A binder for this site on a Streptococcus GFA family protein has to cover nonpolar side chains while also satisfying the charges and exposed backbone groups scattered among them. Burying hydrocarbon generally helps an interface, whereas a polar group stripped of its water needs a new partner.

The target sequence is: MIKGSCLCGKVTYEVTELISPIVFCHCSFCRKASSTAFSANALVDLASFQLLSGQEALVIYESSPRKIRHYCKQCHSQLYHTKADMPGQLTLKLGTIDRCDQDLGKLERKHIHDEQTVPWLYSSKINI

The starting design, an 87-residue minibinder, is: GSAVDREVREVMRAIREVIRLVEEFARRNGMTELNKSSIRTLEKLLEKLERILAIEDEEEKLKKLKRVEVNFKILLQIIELNVKKSQ

A model of the two together, with the target as the first chain:
């Protein structure tokens, strides 16, 4: 069982488990949507997902023709996104997880869109 | 009979209507894996609602119904994206 929430706690959810590798996405859309160097995501089965509270606080943004991102309107945390090609699944934003009974250490990790990795993420140089 | 039972059955009816519409779209345009996946997911929601009707506690029944309604709304948004994709 996985339980999570937005920053302010208004939106809370539970889901049975992650059903995919953990994906670190370096594309500019994911970077801007999360305000991070890359986003950390995994798929969950829509049928196992339950929004426990705060459904009235969820707002959406269609970031591209095939992707809708879901946010808390109060604190602006992104909880998950949906894709046209995946009608039975959500892409969960892993930074929202508060508690996880699944051993995530056993999941494969993948980086995608590496060509868009920000130049400052893997500094091999001493600061100035 | 309860008001909550009526609401559950109304949501079930809405889901069955969406299944019919996806099936009709597939009949005219060809059944795809996306259409099959959409129908399968809608059917899972119906199965949940059938179990919810069996709940005796009306407050618990209403709470679980509202959670399925959220999932149904999410799935409808995804199905709508698929329709736009195919224009």
């Amino acid at each position: 069982m996985i339980k999570g929430s937005c920053l302010c706690g208004k939106v809370t959810y539970e889901v049975t488990e992650l059903i995919s590798p953990i994906v670190f996405c370096h594309c500019s859309f994911c970077r801007k949507a999360s305000s991070t160097a890359f986003s950390a995501n995994a798929l969950v089965d829509l049928a196992s997902f339950q929004l426990l509270s705060g459904q009235e606080a969820l707002v959406i943004y269609e970031s591209s023709p095939r992707k809708i991102r879901h946010y808390c309107k109060q604190c602006h945390s992104q909880l998950y996104h949906t894709k046209a090609d995946m009608p039975g699944q959500l892409t969960l934003k892993l930074g929202t997880i508060d508690r996880c009974d699944q051993d995530l250490g056993k999941l494969e990790r993948k980086h995608i869109h590496d060509e868009q990795t920000v130049p400052w993420l893997y500094s091999s140089k001493i600061n100035i | 009979g309860s008001a909550v039972d009526r609401e559950v059955r109304e949501v079930m009816r809405a889901i069955r209507e969406v299944i019919r519409l996806v099936e009709e779209f597939a009949r005219r345009n060809g059944m795809t894996e996306l259409n099959k996946s959409s129908i399968r997911t809608l059917e899972k929601l119906l199965e949940k609602l059938e179990r919810i009707l069996a709940i005796e506690d009306e407050e618990e029944k209403l709470k679980k119904l509202k959670r399925v309604e959220v999932n149904f709304k999410i799935l409808l948004q995804i199905i709508e994206l698929n329709v736009k994709k195919s224009q």

All structures and changes in binding described here come from computer prediction, not from experiment.

The binder meets the target with two helices. Helix 2 lies against the target loop around P87 and reaches target D45 and A47, while helix 3 runs from target Q50 and L51, across L46, toward I68 and A84. Each candidate is made from the best design so far, called the template, and compared with it. Edits always refer to binder residues, and the starting design is the first template.

The first candidate, I74→R, is expected to reduce affinity greatly. Binder I74 rests against target L46 in the middle of the interface, and with arginine there the binder cannot be placed reliably. A likely reason is the cost of bringing a long, charged side chain into a nonpolar contact.

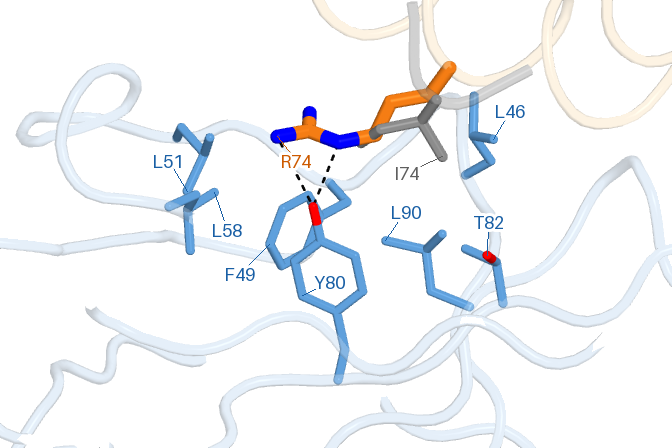
I74→R is shown with the old side chain in gray, the new one in orange and target residues, including L46, F49 and Y80, in blue. These views use one predicted model apiece and draw its polar contacts as dashes; the description keeps to bonds found in a majority of the models.

With R67→M, predicted binding is essentially unchanged. The arginine's hydrogen bond to target Q50 gives way to methionine packing against the same residue, and binder Q77 picks up a contact with target I68. That hydrogen bond appears replaceable, but the exchange brings no advantage and the template keeps R67.

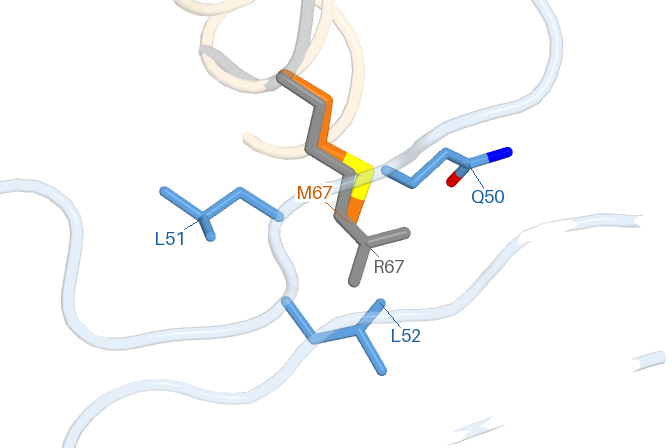
R67→M is shown beside target Q50, L51 and L52.

I74→F is strongly disfavored by the calculation. No dependable model of the complex remains to show what becomes of the contact with target L46. Phenylalanine is nonpolar, so charge alone cannot explain both results at this position. Both replacements are larger than isoleucine, which suggests that space is tight.

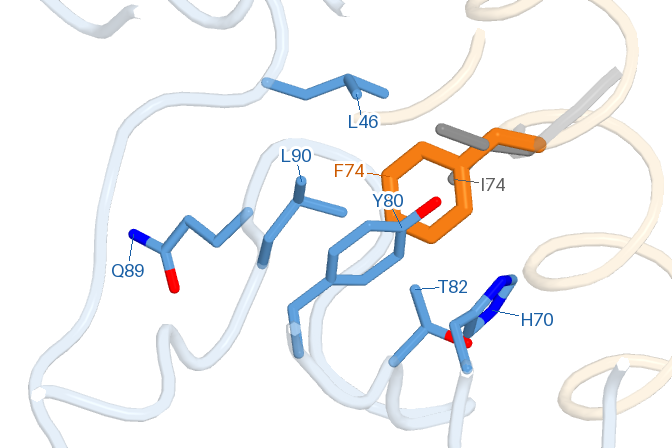
I74→F, overlaid on the template's pose, is shown among target L46, Y80, T82 and L90.

K85→R leaves predicted binding about where it was. Binder K85 lies against target R66, placing two positive charges close together. Arginine loses the packing and keeps the like-charge pairing, so any repulsion presumably persists. The edit is not carried forward.

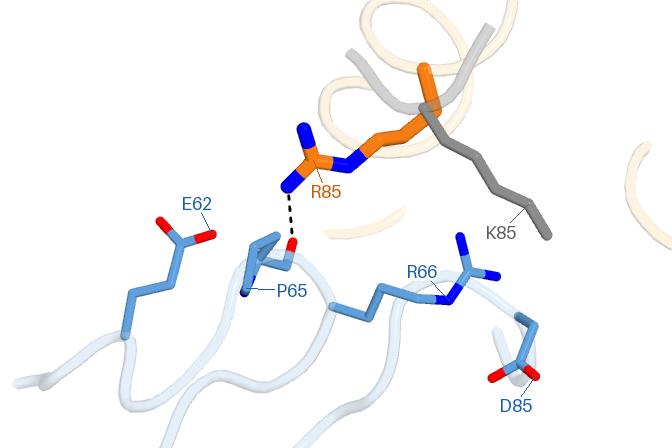
K85→R is shown near target E62, P65, R66 and D85.

For L81→F, predicted binding is reduced. The leucine touches target I68 and A84, whereas the phenylalanine variant has no well-defined position on the target. A rigid ring may be harder to accommodate here, although there are no new contacts to confirm this.

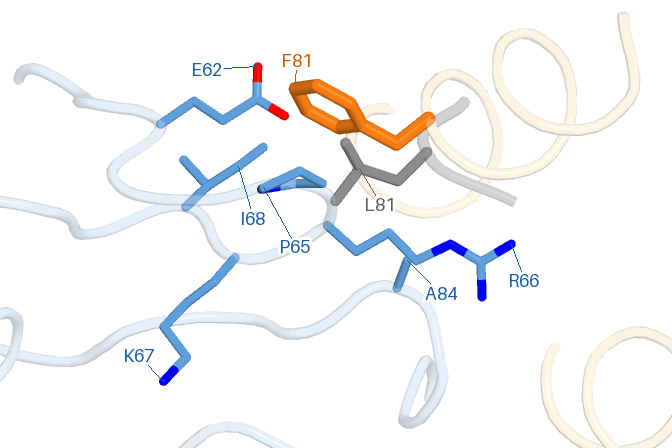
L81→F is shown with target E62, I68 and A84.

The pair L34→E + L81→F is neither favored nor disfavored by the calculation. Binder E34 lies against target D85 and P87 as the leucine did, F81 touches target A84 but not I68, and binder S37 gains a contact with target P87. Comparison with L81→F alone suggests that the edit at position 34 offsets the cost of the ring, though the contacts do not make clear how. A neutral pair can thus conceal opposing effects. The template stays as it is.

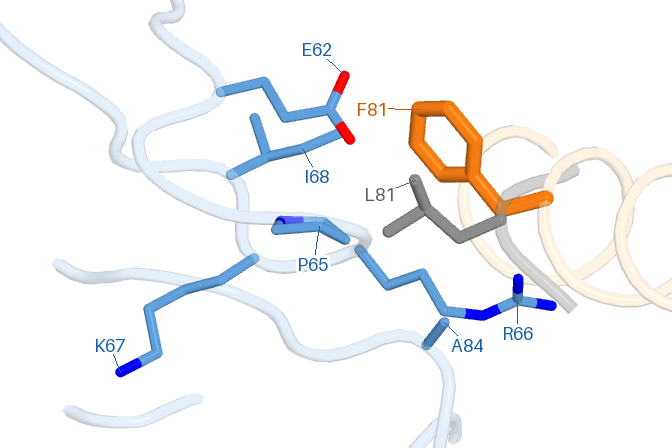
L81→F, in the candidate that also carries L34→E, is shown near target P65, I68 and A84.

N71→Q is expected to have little effect on affinity. The asparagine hydrogen-bonds to the backbone of target L46 and F49. Glutamine, one methylene longer, keeps both bonds, adds one to the backbone of target A47 and shifts its packing from L46 to A47. Binder L45 and Q77 also meet target A47 and I68, respectively. Either amide seems to serve this stretch of backbone, and since the extra contacts bring no predicted gain, N71 stays.

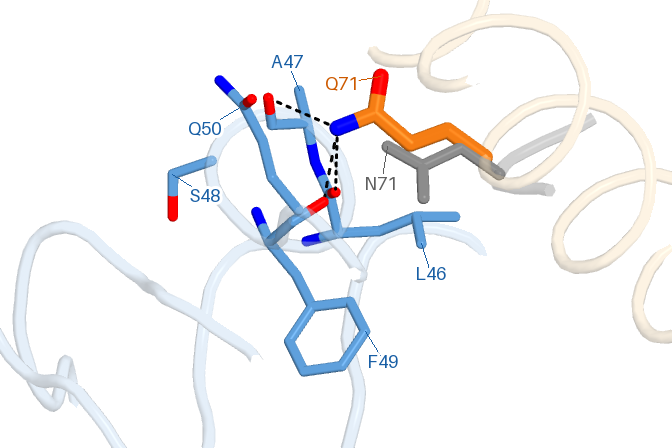
N71→Q is shown along target L46, A47, S48, F49 and Q50.

The calculation disfavors K48→M + L81→P. In the template, K48 donates a hydrogen bond to the backbone of target A47 and L81 covers target I68 and A84, but the candidate's arrangement is uncertain. Methionine's side chain cannot donate that bond, and proline tends to disrupt a helix. Either edit, or both, could be responsible.

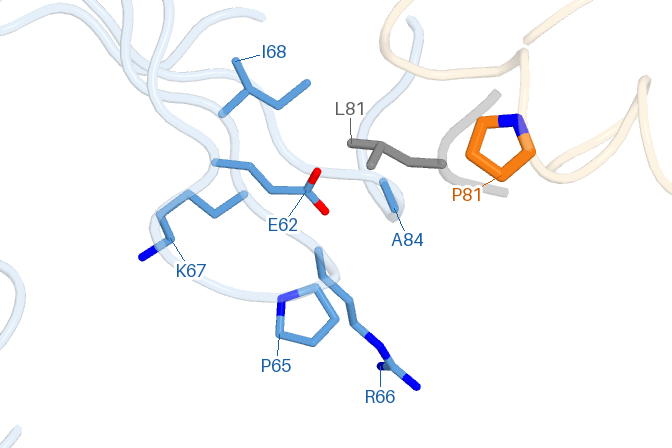
L81→P, overlaid on the template's pose, is shown near target R66, I68 and A84.

With R67→N + I78→Y, predicted binding is sharply reduced. Binder R67 bonds to target Q50 in the template, and I78 nestles among target T82, A84 and P87. After the edits, no trustworthy complex emerges. Because position 67 tolerates methionine, crowding by the tyrosine is the more tempting explanation, but this candidate does not separate the two changes.

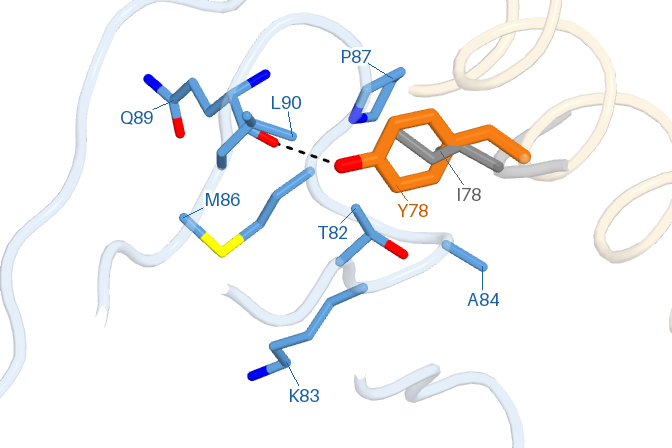
I78→Y is shown among target T82, A84, M86 and P87.

S38→N is expected to reduce affinity. Binder S38 only grazes target P87, yet the asparagine variant does not settle convincingly on the target. So faint a contact explains little, though a small residue may be useful simply because it leaves room for the target loop.

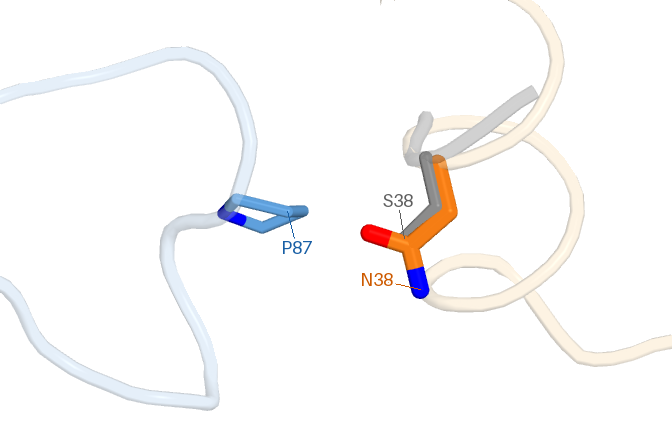
S38→N is shown next to target P87.

L75→F + L81→Q is expected to enhance affinity. At binder position 75, leucine touches target L46 and P87, while phenylalanine rests on P87 alone. Binder Q81 retains the leucine's contacts with target I68 and A84 and adds hydrogen bonds to target E62 and the backbone of P65. Binder L45 also comes against target A47. Aromatic rings often pack well on proline, and glutamine suits a boundary between nonpolar and polar surface, so both edits are plausible contributors and neither can take sole credit. This candidate becomes the template.

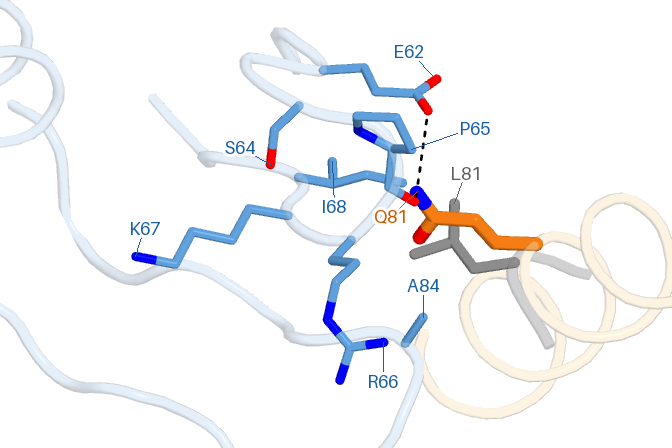
L81→Q is shown with target E62, P65, I68 and A84.

On this template, I78→F is disfavored by the calculation. The ring keeps the isoleucine's contacts with target T82, A84 and P87 and extends to K83 and M86. New hydrogen bonds link binder S37 to the backbone of target P87, and binder Q81 and N82 to target R66. However, binder V70 loses target L51, F75 loses target P87, and Q81 gives up its bond to the backbone of target P65. The larger residue seems to shift the helix, gaining local contacts at the expense of others along its length. I78 is retained.

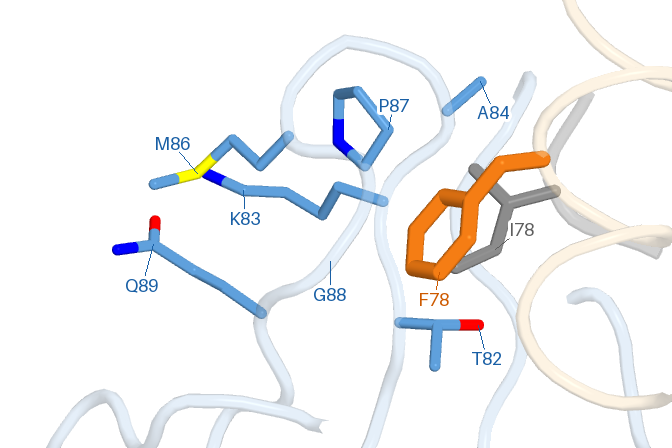
I78→F is shown against target T82, K83, A84, M86 and P87.

Predicted binding for F75→Y is greatly reduced. Binder F75 sits on target P87, and adding a single hydroxyl leaves the binding mode unresolved. Since leucine and phenylalanine are both accommodated here, the hydroxyl may be buried without a partner or may simply not fit.

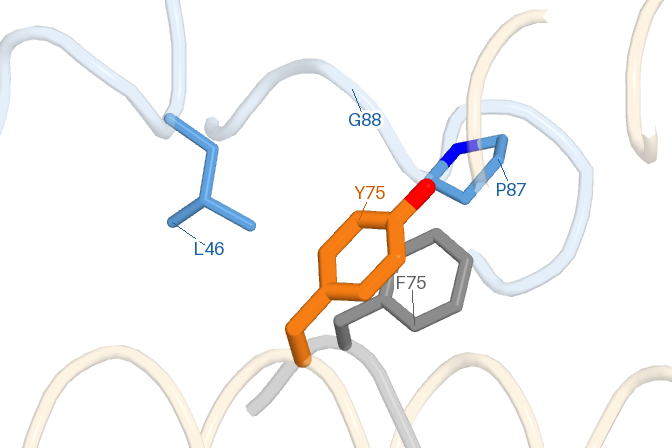
F75→Y is shown near target L46, P87 and G88.

T41→Y is expected to reduce affinity. The threonine lies against target G88, and with tyrosine the model offers no clear placement of the binder. Contact with glycine means a close approach to the target's main chain, which probably leaves little space for a large ring.

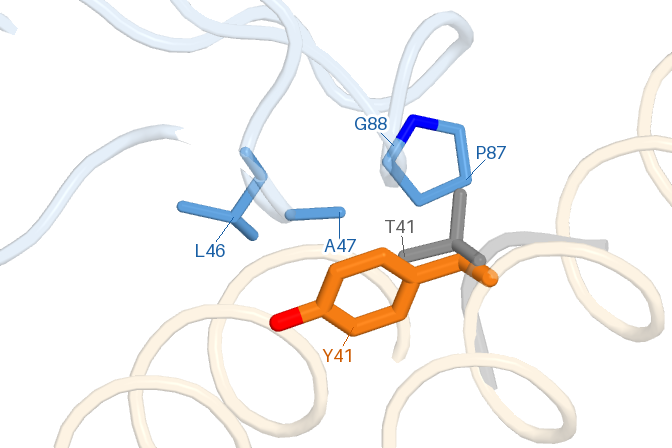
T41→Y is shown with target L46, A47, P87 and G88.

K84→R is strongly favored by the calculation. Binder K84 has no consistent partner on the target, whereas R84 forms a salt bridge with target E62, and neighboring K85 gains a contact with target A84. The charge is the same, so the benefit probably comes from geometry: arginine reaches farther, and its flat guanidinium group pairs well with a carboxylate. The same substitution is neutral at binder position 85, where the nearby target charge is positive. R84 joins F75 and Q81 in the template.

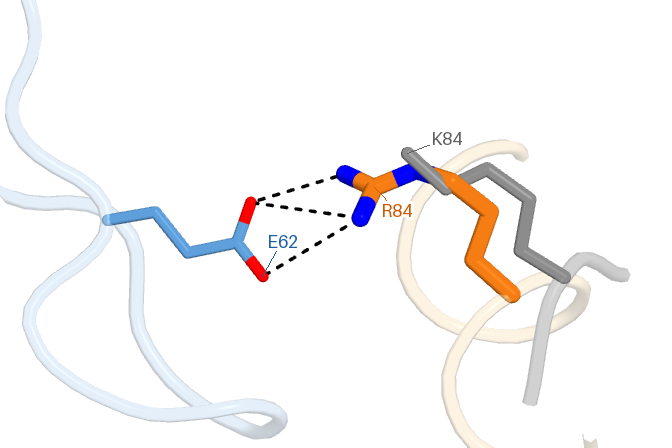
K84→R is shown with target E62.

With L34→V, predicted binding is improved. Valine touches target D85 and P87 just as leucine does, but binder S37 now rests against target P87 and hydrogen-bonds to the backbone of target G88. Replacing leucine may let helix 2 sit more snugly on this loop. The S37 packing also appears in the candidate with glutamate at position 34, so the effect may not be specific to valine. The edit is carried forward.

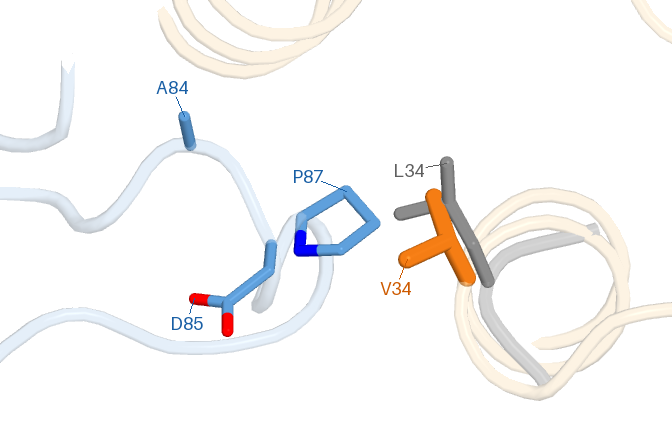
L34→V is shown beside target A84, D85 and P87.

The best design of the series carries L34→V + L75→F + L81→Q + K84→R, and its predicted binding is greatly improved over the start, with a confidently modelled interface. Its sequence is: GSAVDREVREVMRAIREVIRLVEEFARRNGMTEVNKSSIRTLEKLLEKLERILAIEDEEEKLKKLKRVEVNFKIFLQIIEQNVRKSQ

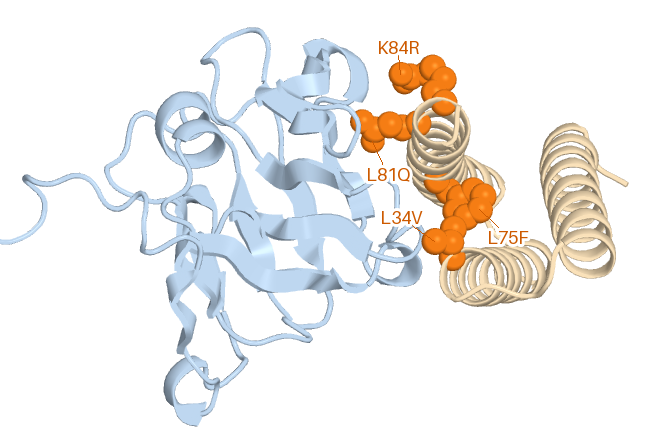
The whole final complex is shown with the target in pale blue, the binder in pale orange and the side chains that differ from the start as orange spheres.

For this target, the predictions favor a closely fitted nonpolar center on helix 3: isoleucine at binder position 74 against target L46, isoleucine at 78 among target T82, A84 and P87, and a nonpolar residue such as phenylalanine at 75 on target P87. On helix 2, they favor compact side chains facing the target loop from D85 to G88, as provided by binder V34, S37, S38 and T41.

Around that center, the favored design supplies polar partners. Binder R84, the clearest single gain, pairs with target E62, as does Q81, whose benefit is seen only together with F75. An amide at binder position 71 bonds to the target backbone at F49, binder N82 and K48 bond to the backbone of target A84 and A47, respectively, and binder K44 pairs with target D45. There is some latitude at binder positions 67 and 85, which accept methionine and arginine, respectively. The predictions argue against arginine at binder position 74, aromatic rings at 41, 74 or 78, tyrosine at 75 and asparagine at 38, and probably against proline within helix 3. They favor side chains that reach a suitable partner while preserving the fit of both helices, and additional contacts alone are no assurance of that.